# Design review: a minibinder against a DoxX family protein

The target is a DoxX family protein from Nitrospirota, or possibly one domain of it: MTHPAGFLNRVIDHGAPAYLRIIRGVEALTPLFDLSVRLYLANIFWKGGMVKLSSWMSTVMLFTMVYDVPVLPPEVAAYLSTAVELGGSFLLAIGLAGRWAALSLFGLNIVAALSYGQLSEAALQEAFYWGILFLYFVLHGPGLISVDALLDRAYRRRQTTSATGRVASPQTASSGA

The starting binder has 65 residues: DLSMYQQEQALINLIDEVLQADDQIAAAQDVIDDLKDEYDADPDEDTQIMISHMQKFLAYLEANA

Computed backbone of the complex, before any changes:
């Protein structure tokens, strides 16, 4: 009579390692996904900022009669919107201060959607999806393929070198020779 | 269907075209008429929204003439 525990142990011993290898393989794609989505969002907002910058009089006119941004004069709103679109998208693309870049673009996206006079249902839904993606980067960060990640690795190397240097100072280092 | 930012970009380009014209009110009316012809041929919510925004722009130009 075969033991149920023996069969179950063979399934776990062979199935679990294969399953875990598959999961780790899928997780290894996360940095590429993070980079791809950042570049997708950055391209959209960079193009928007460049159009605003290249046609400045038309941009101020748009903010005067189409956008209803409370509190701000149209020229100030146009300037800040353009600055966040260009600066935020650039920082998001390279992943420098990626959470803050994502947060600024998230805020811009909400204000734009609420201030733009009329939007189709499809345009509102797309703005909502972009908002979710920006929120993802605020919470998750820009990923491993980013300037933030490079700076974090450099900082951790300095801490490891300092800790190793204290432990490896005069008594332990000389005995190893 | 156009995203919010694609509609914004298209609108900026139309406004820029009108602002460069010799007779801005006539140019704005021509753009509105072209959009209305497009809507009559292929009714679309994005086109209707663009007409609405250009009509606001025309009203602004007329008020400041």
């Amino acid at each position: 009579m075969t033991h149920p525990a023996g069969f179950l142990n063979r399934v776990i011993d062979h199935g679990a390692p294969a399953y875990l290898r598959i999961i780790r393989g899928v997780e290894a794609l996360t940095p590429l996904f993070d980079l791809s989505v950042r570049l997708y969002l950055a391209n959209i907002f960079w193009k928007g900022g460049m159009v605003k910058l290249s046609s400045w009089m038309s941009t101020v006119m748009l903010f005067t009669m189409v956008y209803d941004v409370p509190v701000l004069p149209p020229e100030v709103a146009a300037y800040l919107s353009t600055a966040v679109e260009l600066g935020g998208s650039f920082l998001l693309a390279i992943g420098l201060a990626g959470r803050w870049a994502a947060l600024s673009l998230f805020g811009l996206n909400i204000v734009a959607a609420l201030s733009y006079g009329q939007l189709s249902e499809a345009a509102l839904q797309e703005a909502f999806y972009w908002g979710i993606l920006f929120l993802y980067f605020v919470l998750h960060g820009p990923g491993l393929i980013s300037v933030d990640a490079l700076l974090d690795r450099a900082y951790r190397r300095r801490q490891t070198t300092s800790a190793t240097g204290r432990v490896a100072s005069p008594q332990t280092a000389s005995s190893g020779a | 269907d156009l995203s919010m930012y694609q509609q914004e970009q298209a609108l900026i380009n139309l406004i820029d075209e009108v602002l460069q014209a010799d007779d801005q009110i006539a140019a704005a009316q021509d753009v509105i008429d072209d959009l209305k012809d497009e809507y009559d041929a292929d009714p679309d919510e994005d086109t209707q929204i663009m007409i609405s925004h250009m009509q606001k722009f025309l009203a602004y130009l007329e008020a400041n003439a």

The site is mostly helical. Binder helix 1 runs from target F45 and W130, past the polar K52, Y67 and E85, to a largely nonpolar patch around M61 and L62. Binder helix 3 lies against target M61, M65 and V66 and the target loop from Y116 to S120.

All structures and binding effects here are computed, and none has been measured. Each mutant is compared with the parent, meaning the best design so far.

## 1. L19M

With L19M applied, predicted binding is maintained. In helix 1, binder L19 rests on target M57, and methionine keeps that contact while also reaching target S58. The extra reach brings no evident benefit, so the parent stays.

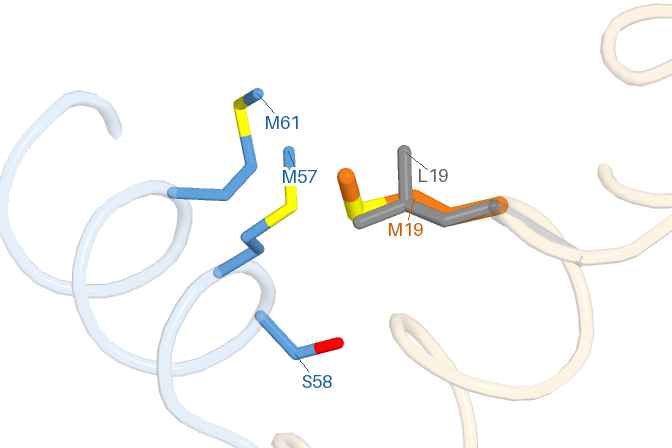
L19M beside target M57, S58 and M61, with the old side chain gray, the new one orange and target residues blue. Only one of the repeated predictions is pictured each time, with dashes for its possible hydrogen bonds; the discussion ignores those that don't recur across predictions.

## 2. D16E

The binder with D16E is predicted to match the parent. Binder D16 hydrogen-bonds to target S58 through both backbone and side chain. The longer glutamate preserves this arrangement and also touches target S55. Either acid appears to fit, and aspartate is retained.

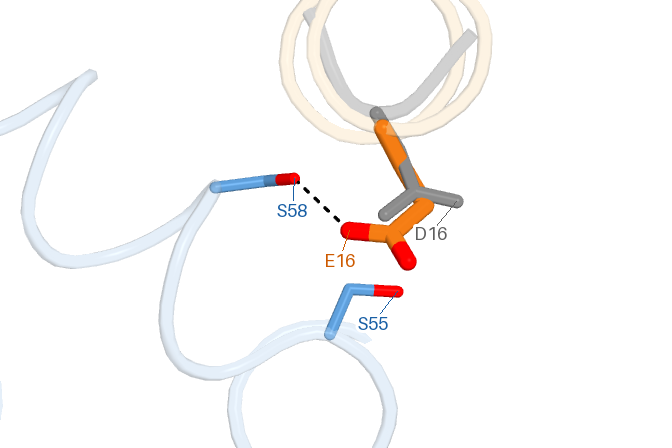
D16E with target S55 and S58.

## 3. Q7S and Q9E

The pair Q7S and Q9E improves predicted binding. In helix 1, binder Q7 only grazes target Y116, L119, S120 and A123, whereas the short serine hydrogen-bonds to Y116. Binder position 9 lies against target V51 as either amide or acid. Elsewhere, binder Y5 gains packing and a hydrogen bond with target E85.

The new polar contacts may account for the gain, though neither edit can be credited separately. This mutant becomes the parent.

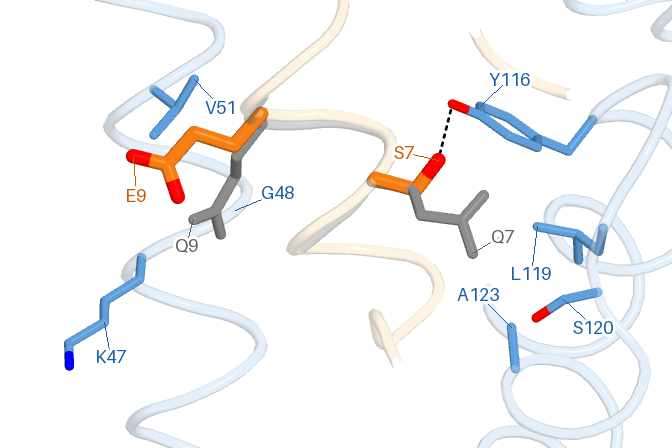
Q7S and Q9E among target residues including K47, V51, Y116 and L119.

## 4. S7M, E9Q and H53K

With S7M, E9Q and H53K applied, binding is expected to fall. Methionine at binder position 7 loses the hydrogen bond to target Y116 and finds no stable partner, while Q9 stays on target V51. In helix 3, lysine keeps target V66 but trades histidine's packing on Y116 and Q118 for a hydrogen bond to the Y116 backbone.

Binder E8 also leaves target L62, and binder L11 leaves target V66. Looser packing is a plausible cause, but it cannot be assigned to one edit. None is kept.

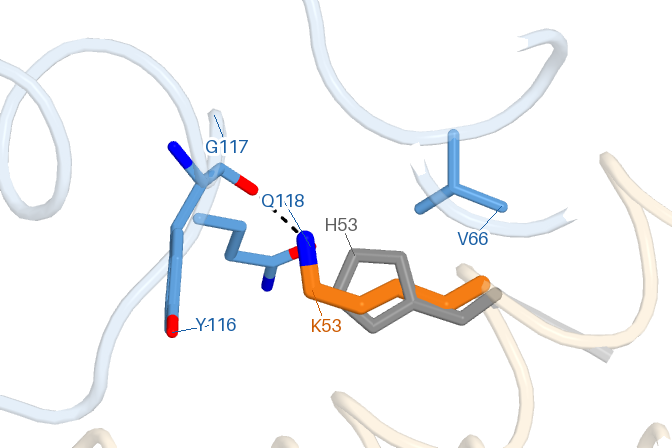
H53K beside target V66, Y116, G117 and Q118.

## 5. S52G

The binder with S52G matches the parent in predicted binding. Glycine removes the hydrogen bond from binder S52, in helix 3, to target Q118 and puts nothing in its place. That bond probably contributes little, perhaps because water can satisfy the same groups. Serine stays.

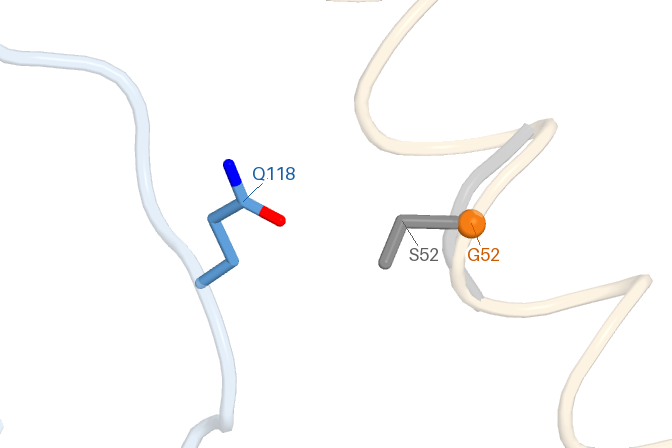
S52G with target Q118.

## 6. L11D

L11D is worth a look, because it improves computed binding. Binder L11, in helix 1, sits against target L62 and V66. Aspartate keeps the L62 contact, gives up V66 and hydrogen-bonds to target Y116, while binder S7 loses its own bond to that tyrosine.

A carboxylate is a good acceptor for a tyrosine hydroxyl, so D11 may be a better partner for it than serine, enough to outweigh the lost nonpolar contact. The edit is carried forward.

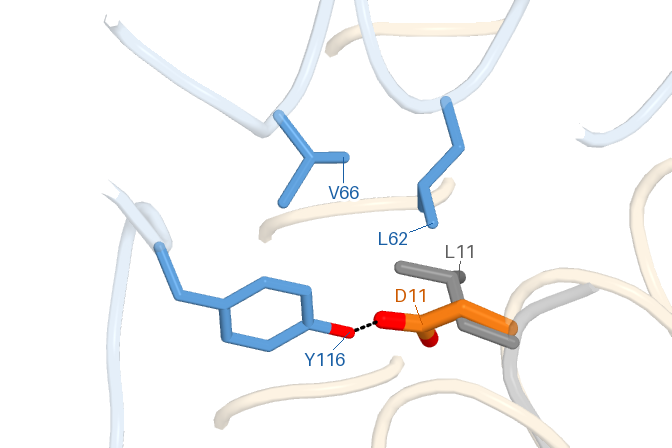
L11D among target L62, V66 and Y116.

## 7. S3N

With S3N applied, modelled binding is enhanced. In the binder's N-terminal loop, serine and asparagine both lean on target W130, and the only other change is that binder E8 stops packing against target Y67. These contacts do not explain the gain. N3 joins the parent.

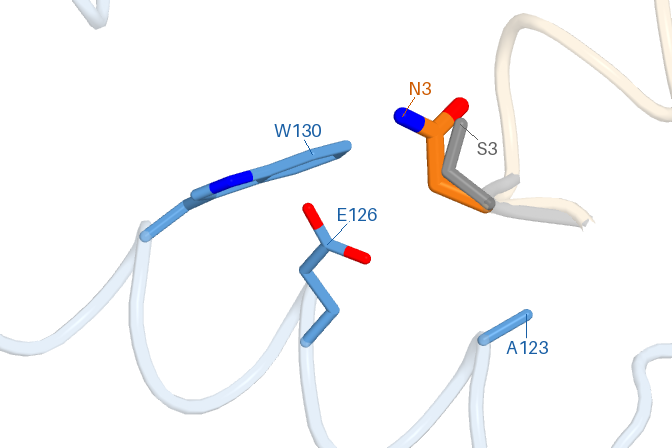
S3N near target A123, E126 and W130.

## 8. F57L

The binder with F57L is expected to equal the parent. Leucine covers target M61 and M65 from helix 3 as phenylalanine does, and binder L19 picks up target M61. These flexible methionines seem not to require an aromatic partner. The edit is not adopted.

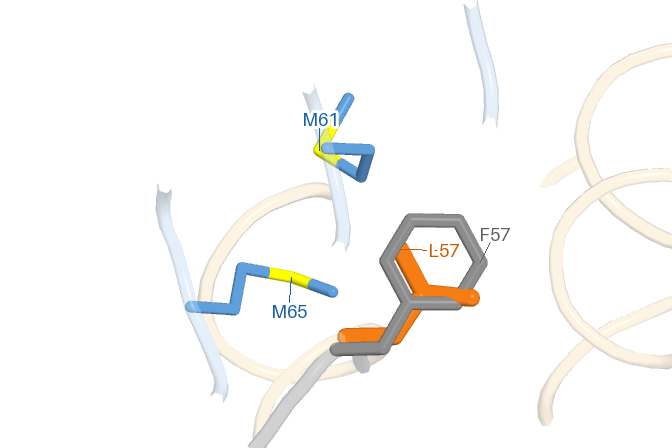
F57L against target M61 and M65.

## 9. I15L, D16P and F57I

Together, I15L, D16P and F57I severely impair predicted binding. In the parent, binder I15 nestles among target S58, M61 and L62, binder D16 hydrogen-bonds to S58, and binder F57 covers target M61 and M65. The mutant cannot be placed reliably on the target, so its contacts are unknown.

Proline is a reasonable suspect, since it lacks a backbone amide hydrogen and could distort helix 1, but the two reshaped nonpolar side chains may also contribute. The parent stands.

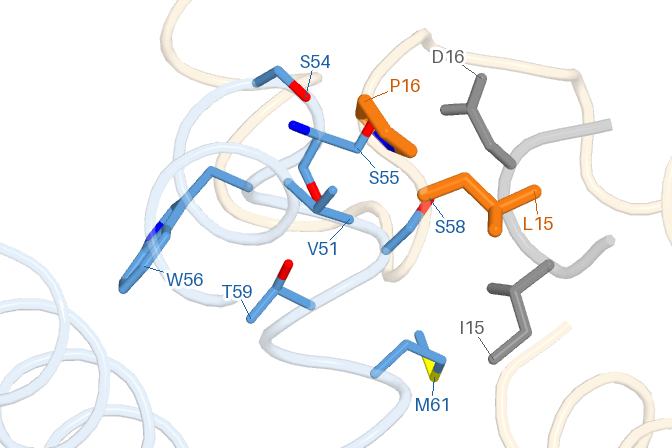
I15L and D16P laid onto the parent's pose, near target residues including S55, S58 and M61.

## 10. S7Q

With S7Q applied, computed binding holds level. Binder S7 now only brushes target Y116. Glutamine settles against target Y116 and L119, while binder D11 loses contact with target L62. With D11 present, serine appears dispensable at position 7, although it remains in the parent.

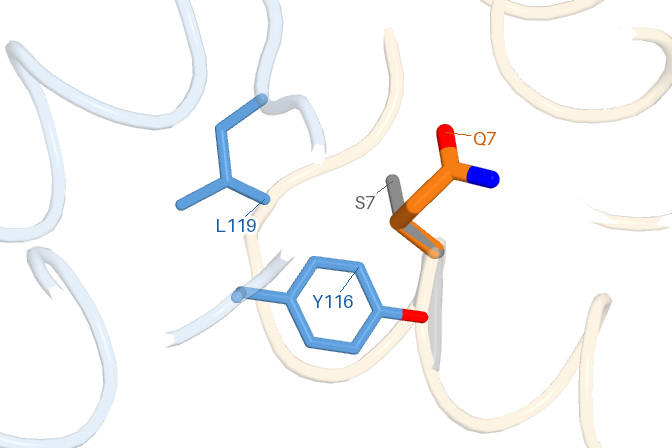
S7Q with target Y116 and L119.

## 11. L2M

The binder with L2M is predicted to perform like the parent. Both side chains merely skim target S120 and A123 from the N-terminal loop, so this conservative swap probably has little to act on. The parent is unchanged.

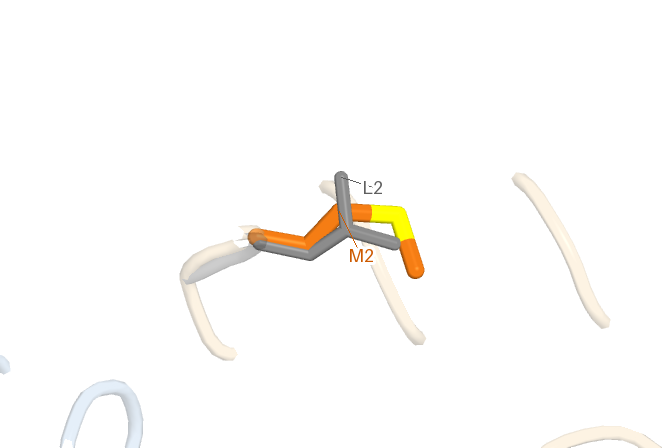
L2M, with no target residue near enough to be drawn.

## 12. S7I

S7I doesn't move predicted binding. Isoleucine turns serine's glancing contact with target Y116 into nonpolar packing. Binder N3 gains target E126 and binder D46 hydrogen-bonds to target S120, while binder H53 loses its packing against target Q118. Position 7 seems to accept quite different side chains, and serine is kept.

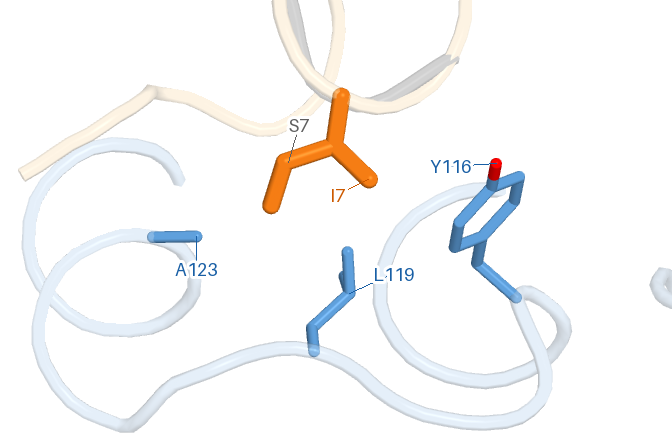
S7I beside target Y116, L119 and A123.

## 13. E9I, I15V and S52T

With E9I, I15V and S52T applied, predicted binding drops sharply. Binder I9 still meets target V51, but without a charge. The shorter V15 keeps target S58 and L62 and loses M61, and binder T52 only grazes target Q118, with no hydrogen bond.

Other contacts shift too. Binder D11 loses its hydrogen bond to target Y116, against which binder M4 now packs. Binder E8 leaves target L62 and rests on target Y67 without bonding to it. The lost tyrosine bonds and reduced packing at position 15 may explain the drop, though the edits are not separated. All are discarded.

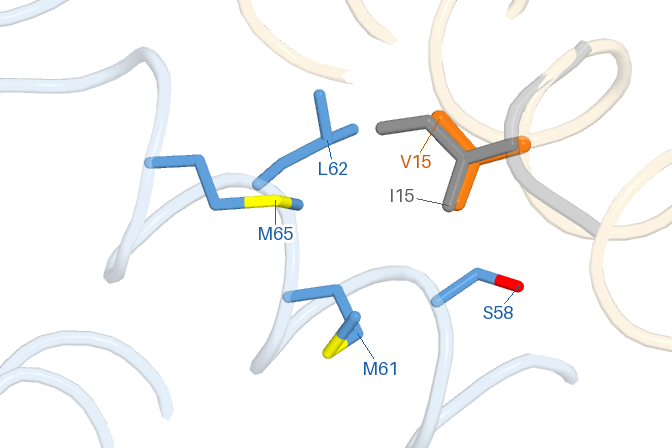
I15V among target S58, M61, L62 and M65.

## 14. D1S, L2M and F57M

The binder with D1S, L2M and F57M is predicted to outbind the parent. Serine at position 1 makes less contact with target A122 than aspartate, and position 2 stays marginal. Binder M57 keeps target M65 but releases M61. Around it, binder I15 gains target M65, binder L19 gains target M61, and binder Y60 gains target T64.

A flexible methionine may let its neighbours settle more closely onto this patch. L2M alone is neutral, but D1S or the combination could also matter. All three edits are carried forward.

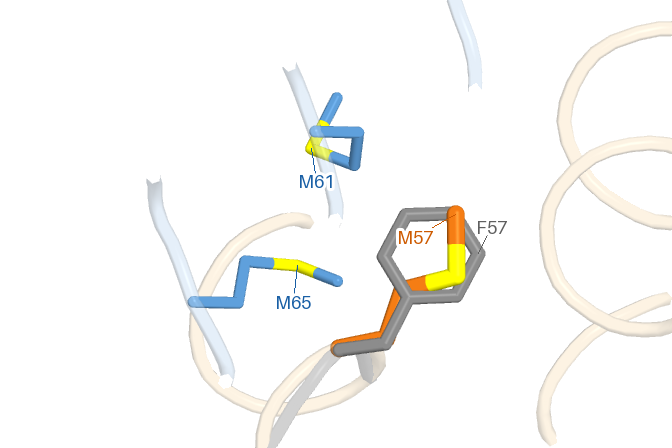
F57M against target M61 and M65.

## 15. D16S

D16S leaves modelled binding about where it is. Serine keeps the backbone hydrogen bond to target S58 but loses the side-chain one, and binder L19 slips off S58. The carboxylate therefore looks optional, and the backbone bond may matter more. The parent retains D16.

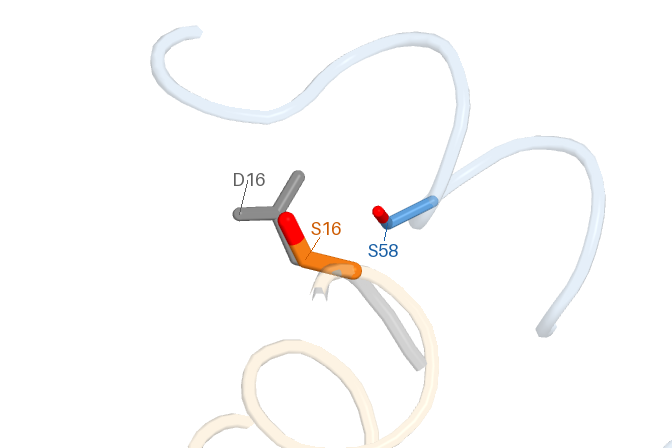
D16S with target S58.

## 16. K36R

With K36R applied, binding is expected to be maintained. Position 36 sits in binder helix 2, where neither lysine nor arginine makes lasting contact with the target, and the positive charge is conserved. Lysine stays.

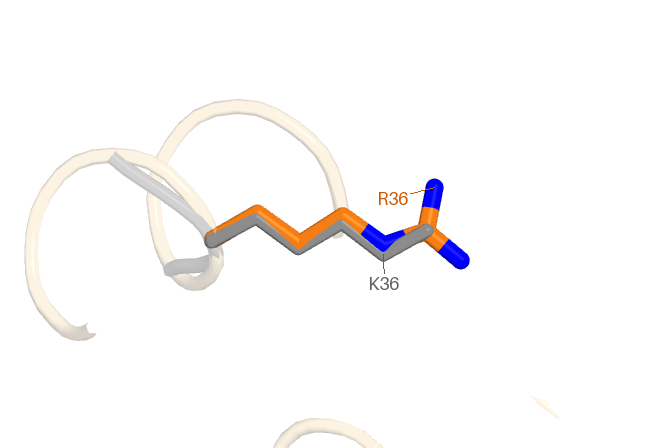
K36R, with no target residue close enough to show.

## 17. Y60H

The binder with Y60H matches the parent in computed binding. In helix 3, binder Y60 lies across target M61, T64 and M65. The smaller histidine ring loses T64 but still covers the methionines, which may be sufficient. The edit is not carried forward.

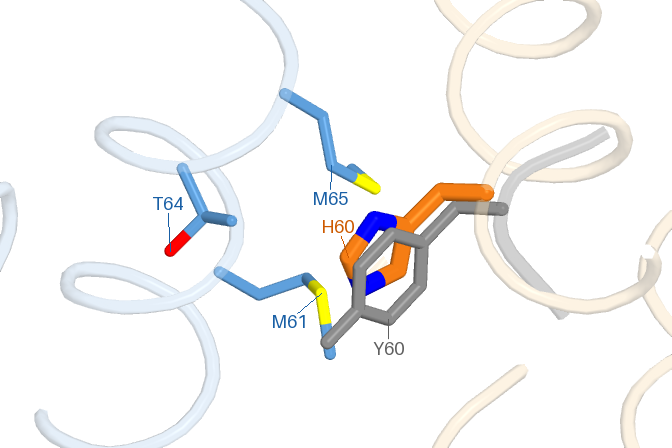
Y60H beside target M61, T64 and M65.

## The best design

Mutant 14 ranks highest and is predicted to bind far better than the start. It carries D1S, L2M, S3N, Q7S, Q9E, L11D and F57M, and its interface is modelled with confidence.

Its sequence is: SMNMYQSEEADINLIDEVLQADDQIAAAQDVIDDLKDEYDADPDEDTQIMISHMQKMLAYLEANA

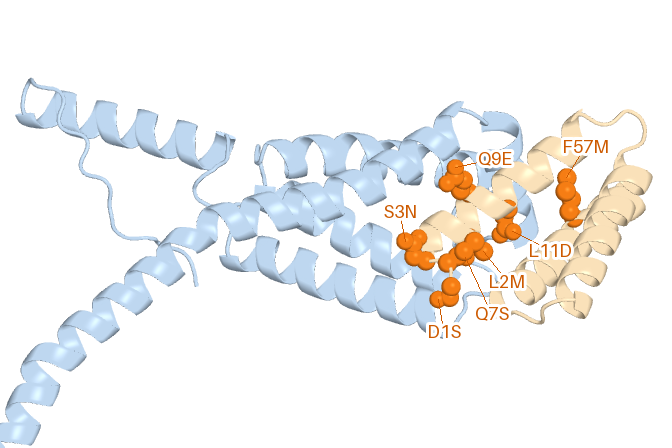
The final complex, with the target pale blue, the binder pale orange and side chains that differ from the start as orange spheres.

## What this target wants from a binder

The predictions favor a helix 1 with an acidic middle between nonpolar contacts. Binder E8 forms a salt bridge with target K52 and a hydrogen bond with Y67, and binder D11 bonds to target Y116. On one side, binder M4 and Y5 gather around target W130, with Y5 also bonding to target E85. On the other, binder I12 and I15 cover target V51, M61 and L62. Only D11 and N3 show gains as single edits. The roles of binder M4, Y5, E8 and I12 rest on modelled contacts alone.

In helix 3, the favored design places I49 and H53 against the target loop around Q118, and offers the target methionines a nonpolar side chain at position 57 and a ring at 60. Binder positions 2, 7, 16, 19, 36 and 52 tolerate the single edits tried.

The predictions argue for caution with proline at binder position 16, a shorter or reshaped side chain at 15, lysine at 53 and loss of the acid at 9. Each appears only alongside other edits in a mutant predicted to be weaker, so each is a suspected liability.